# Nanobody substitutions against a GntR-type domain from Actinocatenispora sera

The target was an HTH GntR-type domain-containing protein from Actinocatenispora sera, possibly represented here by just one domain. The site lay toward the end of its chain, where short strands offered hydrophobic side chains and the neighboring loops carried arginines. The binder was a 120-residue nanobody (VHH). All structures and binding outcomes described here were computed, not measured.

Target sequence: MNPDVPLYAWEQIRELIRGRVDDGTYQGKLPAEVDLAAELGVARGTVRHALTDLVAAGVLVSVRGLGYFVARNRP

Starting nanobody sequence: QVQLVESGGGLVQAGGSLRLSCAASGSIFGFEQMGWYRQAPGKQREVVATSFLDGSTEYADSVKGRFTISRDNDKNTVDLQMNNLKPEDTADYYCRAVHVDEGGDADIYWGQGTQVTVSS

In silico complex, binder last:
């Protein structure tokens, strides 16, 4: 948790995932929601909320049947 | 050189109908997802409807029962039939297509948008 700003758990997870996208840790398909929840020690709903917000922000794209991907916006 | 081109926007009275069309040109591949988004002045862009490769569809709650998305995979086109239009449907409407390439990257294509204005 960032001590300078009170953040909900899902917001902290969102910023962690965004950071991994920004630094290239995630370049294509992300780990499954359940695997991220296990890795990060949080509820699946917390991970889903973070991923959904990143999709809304255009950072990720959800592809039905395949999972979440780093969004590569074409010109 | 994929380009998405929307058409069908315009001015319509509340309760009226419009049909939006979007054609993807320059593509030799199909799209995992094609859909419509909208953005009203001062608001964030939001999803309106999505058509998936398996033929299933999803709609924003605000448009369920009024809007119908349809897709022609042979032509790489996606249409949005908008019935019983309301002033709150006024927005720029954007076509969006998603392709997952052989390398596992998700490419997103956007159209330029078409304006829909619903007068009361």
């Amino acid at each position: 948790m960032n001590p300078d700003v009170p953040l909900y758990a899902w917001e902290q997870i969102r910023e962690l995932i965004r950071g991994r996208v920004d630094d290239g840790t995630y370049q294509g398909k992300l780990p499954a929601e359940v695997d991220l929840a296990a890795e990060l020690g949080v509820a699946r709903g917390t991970v889903r909320h973070a991923l959904t917000d990143l999709v809304a922000a255009g950072v990720l794209v959800s592809v039905r049947g395949l999972g979440y991907f780093v969004a590569r916006n074409r010109p | 050189q994929v380009q998405l081109v929307e058409s069908g926007g315009g001015l319509v009275q509340a309760g009226g109908s419009l049909r939006l069309s979007c054609a993807a040109s320059g593509s030799i591949f199909g799209f995992e997802q094609m859909g419509w988004y909208r953005q009203a002045p001062g608001k964030q862009r939001e999803v309106v409807a999505t058509s998936f490769l398996d033929g299933s569809t999803e709609y924003a709650d605000s448009v369920k029962g009024r809007f119908t998305i349809s897709r022609d995979n042979d032509k790489n086109t996606v249409d949005l039939q908008m019935n019983n239009l309301k002033p709150e449907d006024t927005a720029d409407y954007y076509c969006r297509a998603v392709h997952v390439d052989e390398g596992g990257d998700a490419d997103i294509y956007w159209g330029q948008g078409t304006q829909v204005t619903v007068s009361s």

Residues are numbered sequentially along each chain, without an antibody numbering scheme. At the start, the nanobody's CDR1 lay against target Ser62, Val63 and Arg64, and CDR2 also met Arg64. CDR3 covered target Val61, Val63, Leu66, Phe69 and Ala71, and engaged Arg72 and Arg74 through salt bridges and backbone hydrogen bonds. Each design was made from the best design so far and compared with it.

## Val98Ala + Ile108Leu

Val98Ala + Ile108Leu, both in CDR3, was predicted to weaken binding greatly. Both original side chains had rested on target Val61, and Ile108 also touched Ala71. Alanine is shorter than valine and leucine branches differently from isoleucine, so the fit may have suffered, but the complex could not be modelled reliably enough to tell. The starting design was retained.

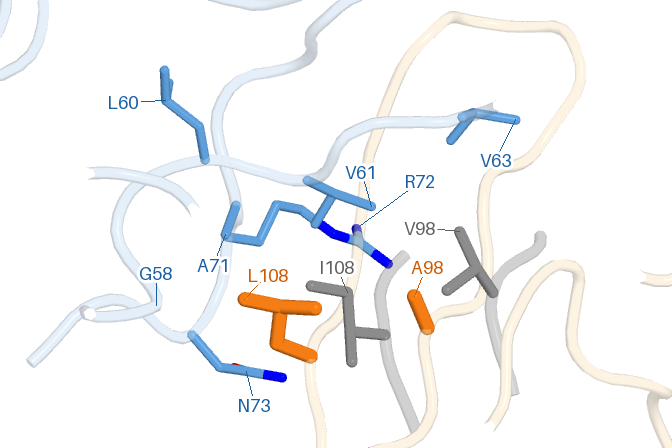
Val98Ala + Ile108Leu near target Val61 and Ala71, with old side chains in gray, new ones in orange and target residues in blue. Only one of the repeated predictions is pictured each time, with dashes for its possible hydrogen bonds; the text counts only contacts that most of the models share.

## Phe52Tyr + Ser56Pro

The CDR2 pair Phe52Tyr + Ser56Pro was predicted to bind worse and was dropped. Tyrosine lay against target Arg64 as phenylalanine had, while proline replaced serine's hydrogen bond to that arginine with simple contact. Nanobody Gln33 and Glu58 also lost packing against target Val63 and Arg64, respectively, perhaps because the rigid proline altered the loop.

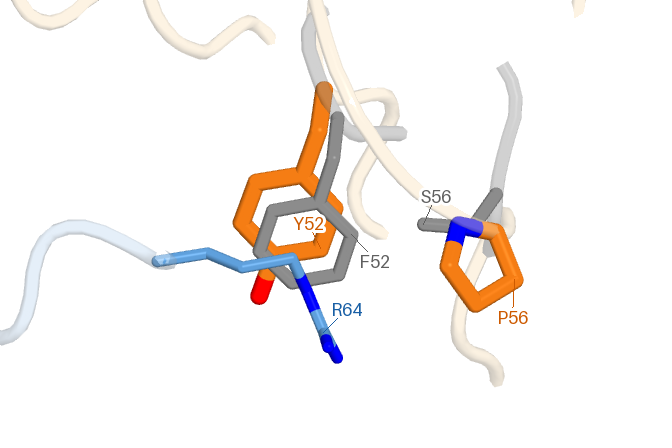
Phe52Tyr + Ser56Pro beside target Arg64.

## Gly104Asn + Ile108Val

With Gly104Asn + Ile108Val in CDR3, the nanobody was expected to be a stronger binder. Gly104 had only grazed the target, whereas Asn104 formed a backbone hydrogen bond with target Lys29. The smaller Val108 preserved isoleucine's contacts and added target Asn73, although nanobody Asp101 lost its salt bridge to Arg72. The loop may have settled more closely through either substitution. This became the best design so far.

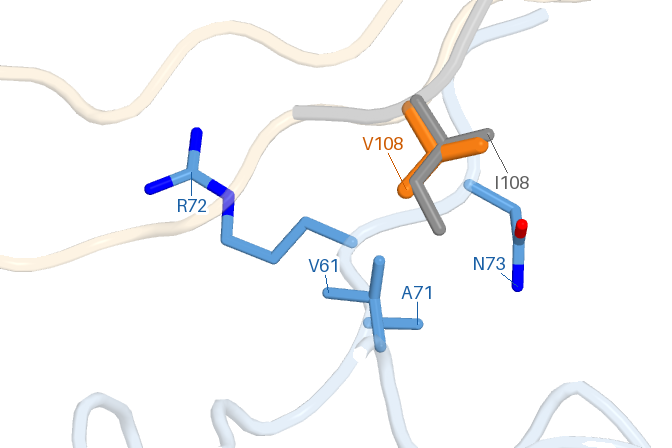
Ile108Val among target Val61, Ala71, Arg72 and Asn73.

## Glu58Gln + Val100Trp

Glu58Gln + Val100Trp was predicted to be very harmful and was discarded. In CDR2, neutral glutamine gave up the salt bridge to target Arg64. In CDR3, valine had touched target Val63, Leu66 and Phe69, but tryptophan reached only Leu66, suggesting that it was too bulky for this patch. Hydrogen bonds from nanobody Gln33 to Arg64 and Asn104 to Lys29 also disappeared.

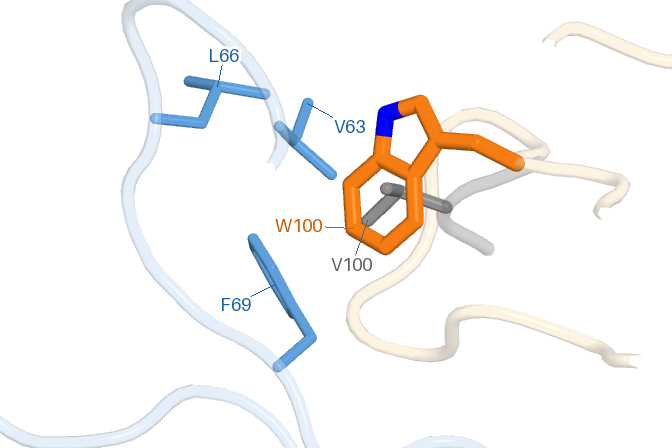
Val100Trp beside target Val63, Leu66 and Phe69.

## Ser56Gly

Ser56Gly in CDR2 was predicted to be harmless, with no advantage to carry forward. Removing the hydroxyl eliminated a hydrogen bond to target Arg64, while nanobody Asp54 gained a salt bridge to the same residue. The long, flexible arginine may simply have exchanged partners.

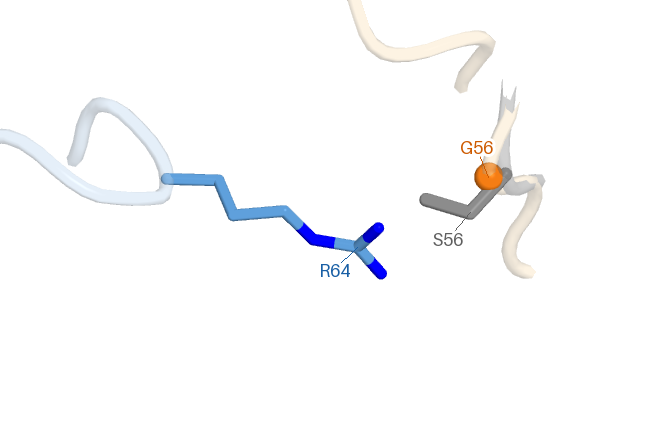
Ser56Gly near target Arg64.

## Asp54Gln + Arg96Phe

Asp54Gln + Arg96Phe was expected to give a weaker binder and was set aside. Asp54 in CDR2 had only brushed target Arg64, and Arg96 at the base of CDR3 had only brushed Val61. Neither replacement made a lasting contact. Nanobody Val108 lost target Asn73, while framework Trp110 gained it and Gln44 reached target Ala56. These small shifts did not clearly explain the result.

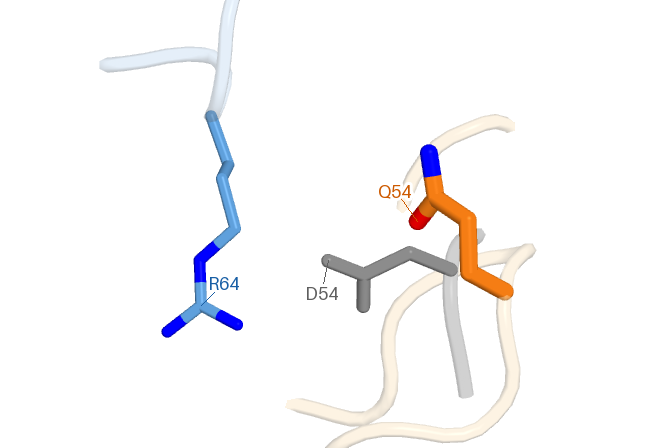
Asp54Gln near target Arg64.

## Ser56Thr + Arg96Pro

Binding was predicted to weaken sharply with Ser56Thr + Arg96Pro, so neither was kept. Threonine preserved the hydrogen bond to target Arg64, and Pro96 had no stable target contact. Nanobody Val108 again lost Asn73 as framework residues moved onto the target. Proline lacks a backbone NH and suits strands poorly, so it may have distorted the base of CDR3.

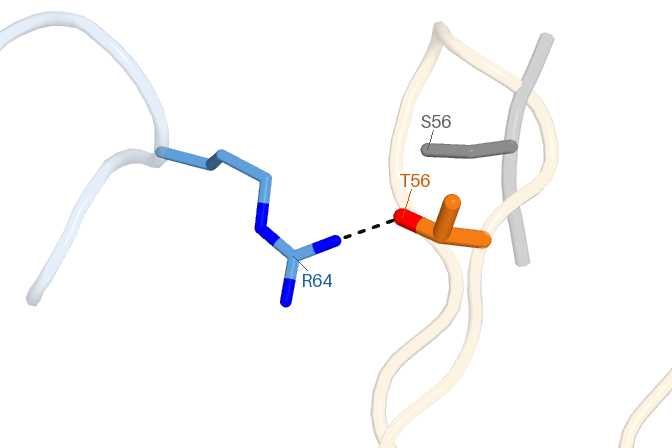
Ser56Thr beside target Arg64.

## Ser56Gln + Glu58Ser

Ser56Gln + Glu58Ser was predicted to leave binding about the same and was not adopted. Both CDR2 positions largely let go of target Arg64, giving up a hydrogen bond and a salt bridge. Those interactions therefore seemed dispensable, perhaps because water competes well for exposed polar groups. By inference, tryptophan was the likelier problem in Glu58Gln + Val100Trp.

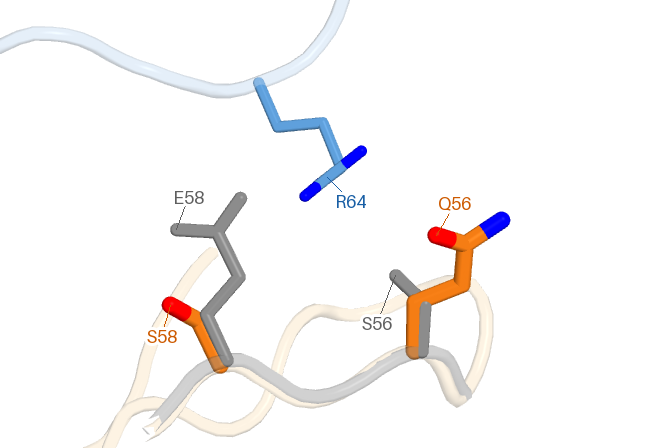
Ser56Gln + Glu58Ser near target Arg64.

## Val100Leu + Asp107Trp

The CDR3 design Val100Leu + Asp107Trp was predicted to bind far worse and went no further. Leu100 retained target Phe69 but lost Val63 and Leu66. Trp107 lay against target Arg72 but could not replace aspartate's salt bridges to Arg72 and Arg74. Nanobody Asn104 also lost its bond to Lys29. Poorer shape matching and the missing negative charge were both plausible causes.

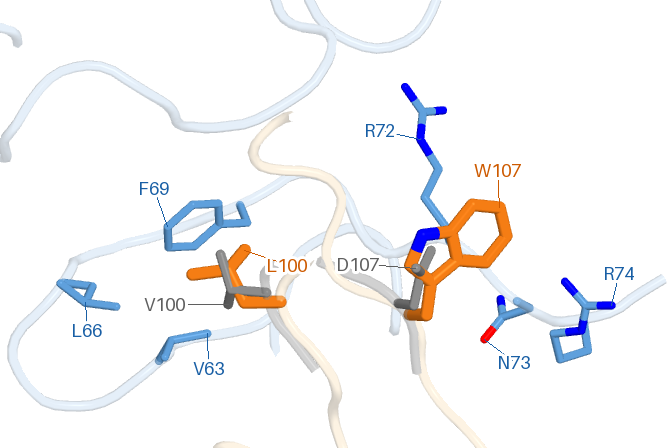
Val100Leu + Asp107Trp with target Val63, Leu66, Phe69, Arg72 and Arg74.

## Val108Lys + Tyr109Arg

Val108Lys + Tyr109Arg, at the end of CDR3, was expected to be a much weaker binder and was rejected. Valine had sat against target Val61, Ala71 and Asn73, and tyrosine against Arg74. No trustworthy binding arrangement emerged for the new design. Adding positive charges to a partly hydrophobic spot beside target arginines was a likely difficulty.

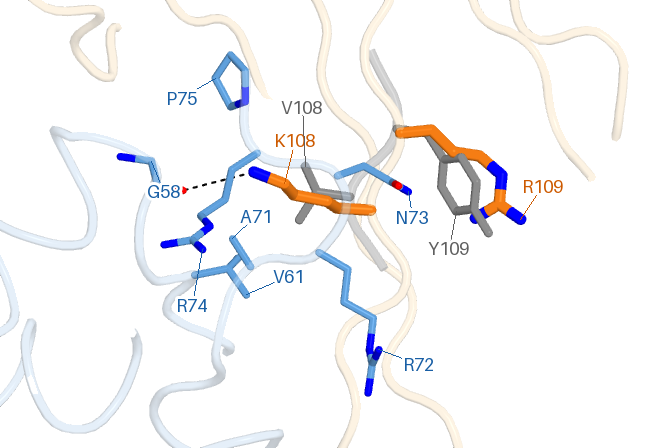
Val108Lys + Tyr109Arg near target Val61, Ala71, Arg72 and Arg74.

## Phe52Asp

On its own, Phe52Asp in CDR2 was predicted to strengthen binding. The ring had leaned on target Arg64, whereas aspartate hydrogen-bonded to that residue's backbone. Nanobody Gln33 and Ser56 lost their hydrogen bonds to Arg64, and Glu32 moved from target Val63 to Leu66. A short hydrogen-bond acceptor apparently suited this positively charged loop better than an aromatic ring. This became the best design so far.

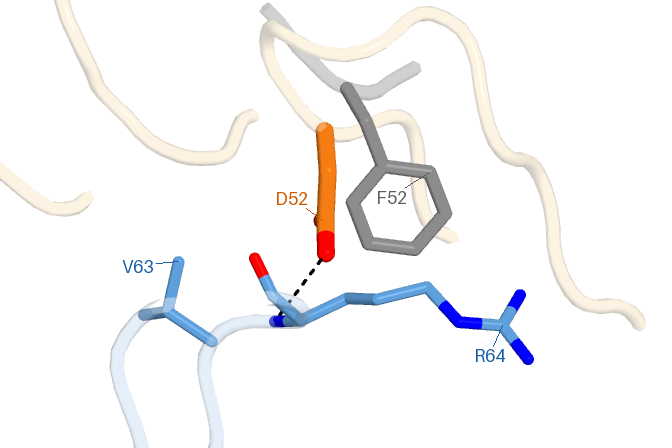
Phe52Asp beside target Val63 and Arg64.

## Asp54Phe + Glu58Trp

Asp54Phe + Glu58Trp in CDR2 was predicted to weaken binding severely and was discarded. Both acids had by then been only marginally in touch with target Arg64, and neither aromatic replacement gained a firm contact. Nanobody Asp52 lost its hydrogen bond to the Arg64 backbone, suggesting that the added bulk or reduced negative charge unsettled the loop.

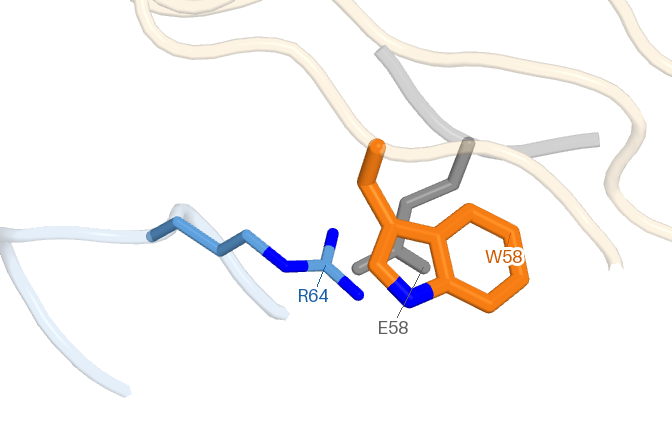
Glu58Trp near target Arg64.

## Asp101Thr + Asp105Tyr

Asp101Thr + Asp105Tyr in CDR3 was predicted to be helpful. Asp101 had no persistent contact, and threonine only skimmed target Arg72. Tyr105 gave up aspartate's salt bridge to Arg72 but stayed against it and extended onto target Gln27 and Gly28, while nanobody Asn104 lost contact with Phe69. The ring's broader coverage was a plausible source of the gain, though it was not tested alone. Both substitutions entered the best design so far.

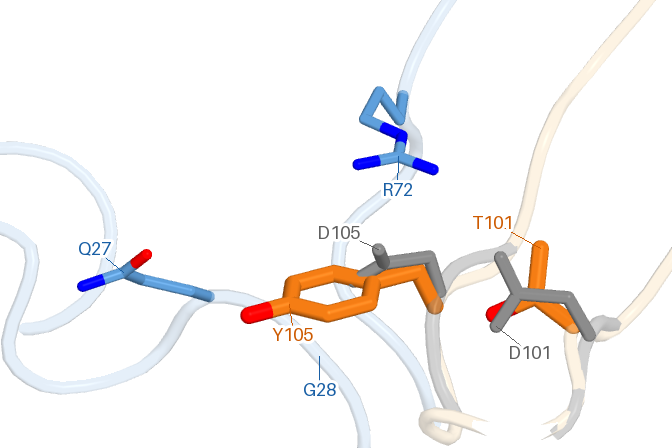
Asp101Thr + Asp105Tyr with target Gln27, Gly28 and Arg72.

## Val100Ile + Asp107Val

The nanobody was predicted to bind much worse with Val100Ile + Asp107Val, and this CDR3 pair was dropped. Ile100 kept target Phe69 but lost Leu66. Val107 still touched target Arg74 but could not form the salt bridge to Arg72. As with Val100Leu + Asp107Trp, enlarging position 100 and neutralizing position 107 came together, so their effects could not be separated.

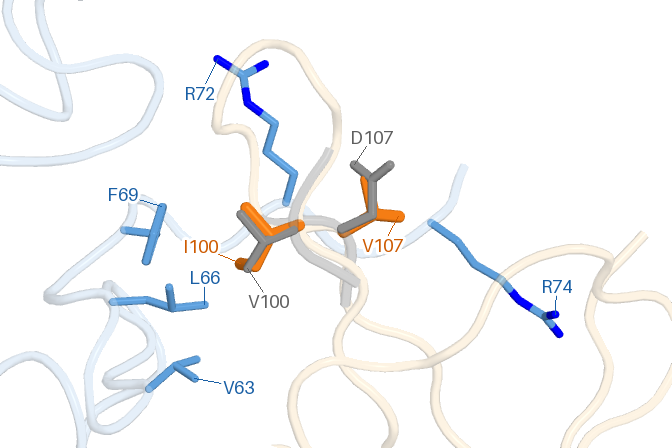
Val100Ile + Asp107Val with target Leu66, Phe69, Arg72 and Arg74.

## Asp54Tyr + Tyr109Arg

Asp54Tyr + Tyr109Arg was predicted to be harmful and was not kept. Tyr54 in CDR2 found no lasting partner, while Arg109 in CDR3 stayed against target Arg74 and probably introduced repulsion. Nanobody Ser56 regained its hydrogen bond to Arg64, but those from Asp52 to the Arg64 backbone and Trp110 to target Asn73 were lost.

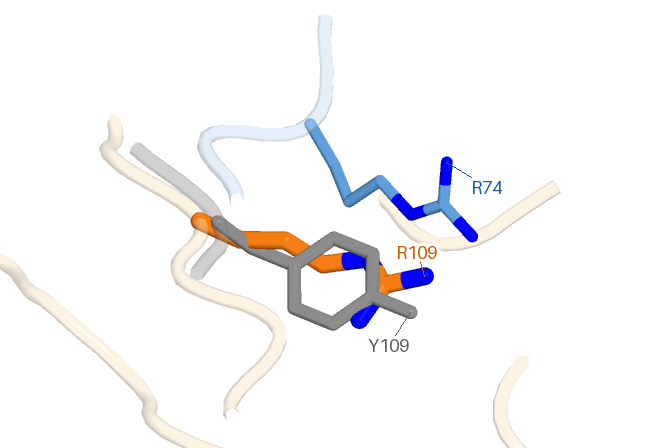
Tyr109Arg beside target Arg74.

## Glu32Tyr + Asp52Phe

Glu32Tyr + Asp52Phe was expected to yield a weaker binder and was set aside. Tyr32 in CDR1 touched target Val63 as well as Leu66. Restoring Phe52 brought back earlier contacts around target Arg64, but removed aspartate's hydrogen bond to its backbone, and nanobody Trp110 lost its bond to Asn73. The result fitted the earlier preference for Asp52, leaving the effect of Tyr32 uncertain.

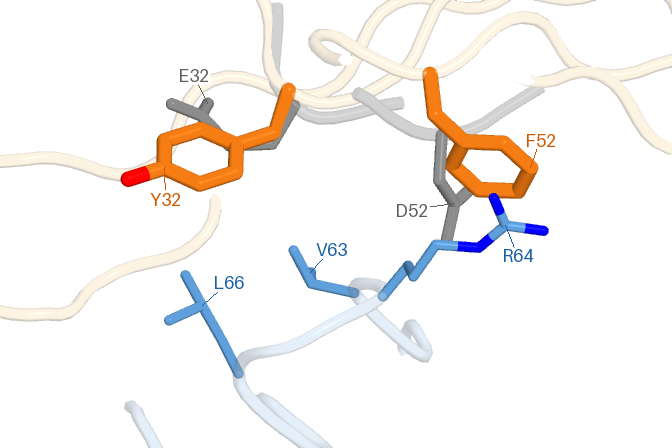
Glu32Tyr + Asp52Phe near target Val63, Arg64 and Leu66.

## Val108Ala

The single CDR3 substitution Val108Ala was predicted to weaken binding, so valine stayed. Alanine preserved the backbone hydrogen bonds to target Arg72 and Arg74 but no longer reached Ala71 or Asn73. Nanobody Glu32 also lost Leu66, and new framework contacts with target Ala56 and Gly58 did not compensate. The side chain apparently needed enough volume to fill this spot.

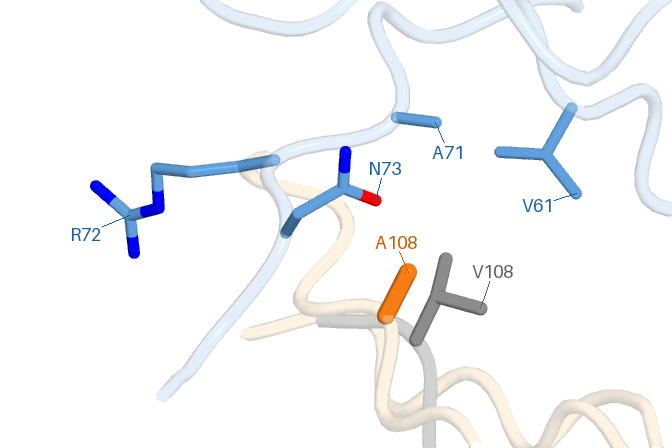
Val108Ala among target Val61, Ala71, Arg72 and Asn73.

## Asn104Leu + Tyr109Ile

Asn104Leu + Tyr109Ile in CDR3 was predicted to bind worse and was not adopted. Leu104 retained the backbone hydrogen bond to target Lys29 but lost the packing that asparagine had by then made against it. Ile109 still touched target Arg74, though an aliphatic side chain cannot offer tyrosine's cation–π attraction. Either change could have contributed.

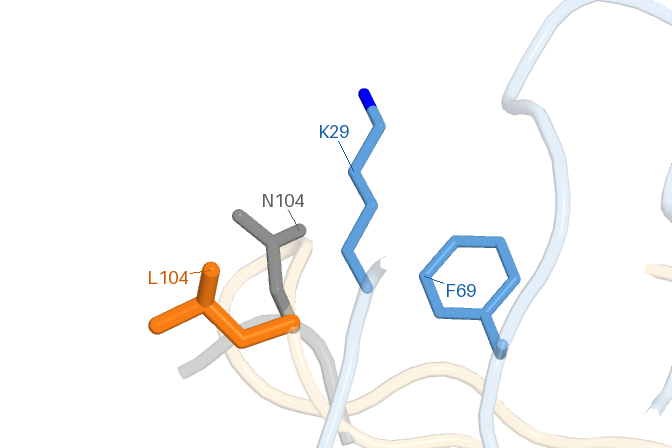
Asn104Leu near target Lys29 and Phe69.

## Thr101Asn + Asn104Gly

Thr101Asn + Asn104Gly in CDR3 was expected to be a weaker binder and was dropped. Position 101 remained barely in reach of target Arg72. Gly104 kept the backbone bond to target Lys29, which evidently did not require asparagine, but lost the packing there. The loop gained target Val70 and Val61, while nanobody Val100, Ala106 and Val108 lost Leu66, Phe69 and Ala71, respectively. Glycine's flexibility may have allowed this shift.

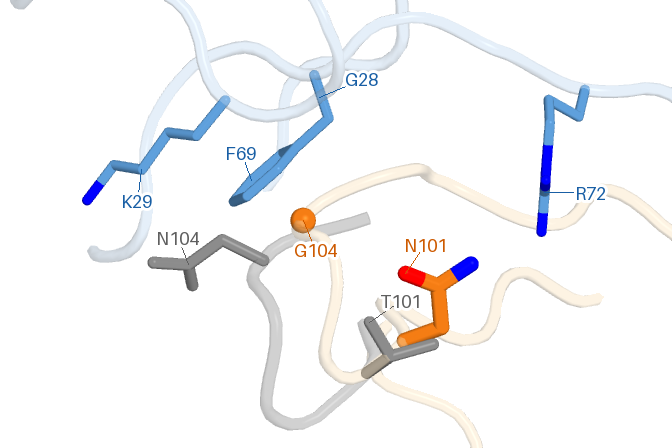
Thr101Asn + Asn104Gly with target Gly28, Lys29, Phe69 and Arg72.

## The final design

The best design overall carried Phe52Asp + Asp101Thr + Gly104Asn + Asp105Tyr + Ile108Val. It was predicted to bind far better than the starting nanobody, and its interface was modelled with confidence.

Final nanobody sequence: QVQLVESGGGLVQAGGSLRLSCAASGSIFGFEQMGWYRQAPGKQREVVATSDLDGSTEYADSVKGRFTISRDNDKNTVDLQMNNLKPEDTADYYCRAVHVTEGNYADVYWGQGTQVTVSS

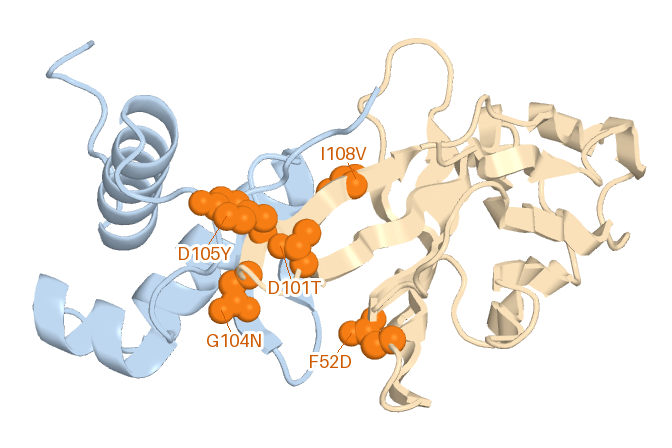
The whole final complex, with the target in pale blue, the nanobody in pale orange and side chains that differ from the start as orange spheres.

## What this target wants from a binder

The predictions favored a CDR3 that laid its backbone along target Arg72 and Arg74, hydrogen-bonding through nanobody positions 106 and 108, with compact hydrophobic side chains nearby. Val98 covered target Val61, Val100 covered Leu66 and Phe69, and Val108 met Ala71 and Asn73. Alanine appeared too small at 108, and every design with a larger residue at 100 fared much worse, although each included another substitution.

Around that core, the favored design paired an acid at 107 with target Arg72 and placed tyrosines at 105, against Gln27, Gly28 and Arg72, and at 109, against Arg74. Asn104 rested on target Lys29. Outside CDR3, the clearest preference was for aspartate over phenylalanine at 52, bonding to the target's Arg64 backbone. The side-chain bonds from positions 56 and 58 to Arg64 seemed optional.

On evidence from paired substitutions, the predictions argued against positive charges at 108 and 109, losing the acid at 107, replacing Asp54 or Arg96, and adding proline or large rings to CDR2. They favored close fit and well-placed polar groups over added bulk or salt bridges for their own sake.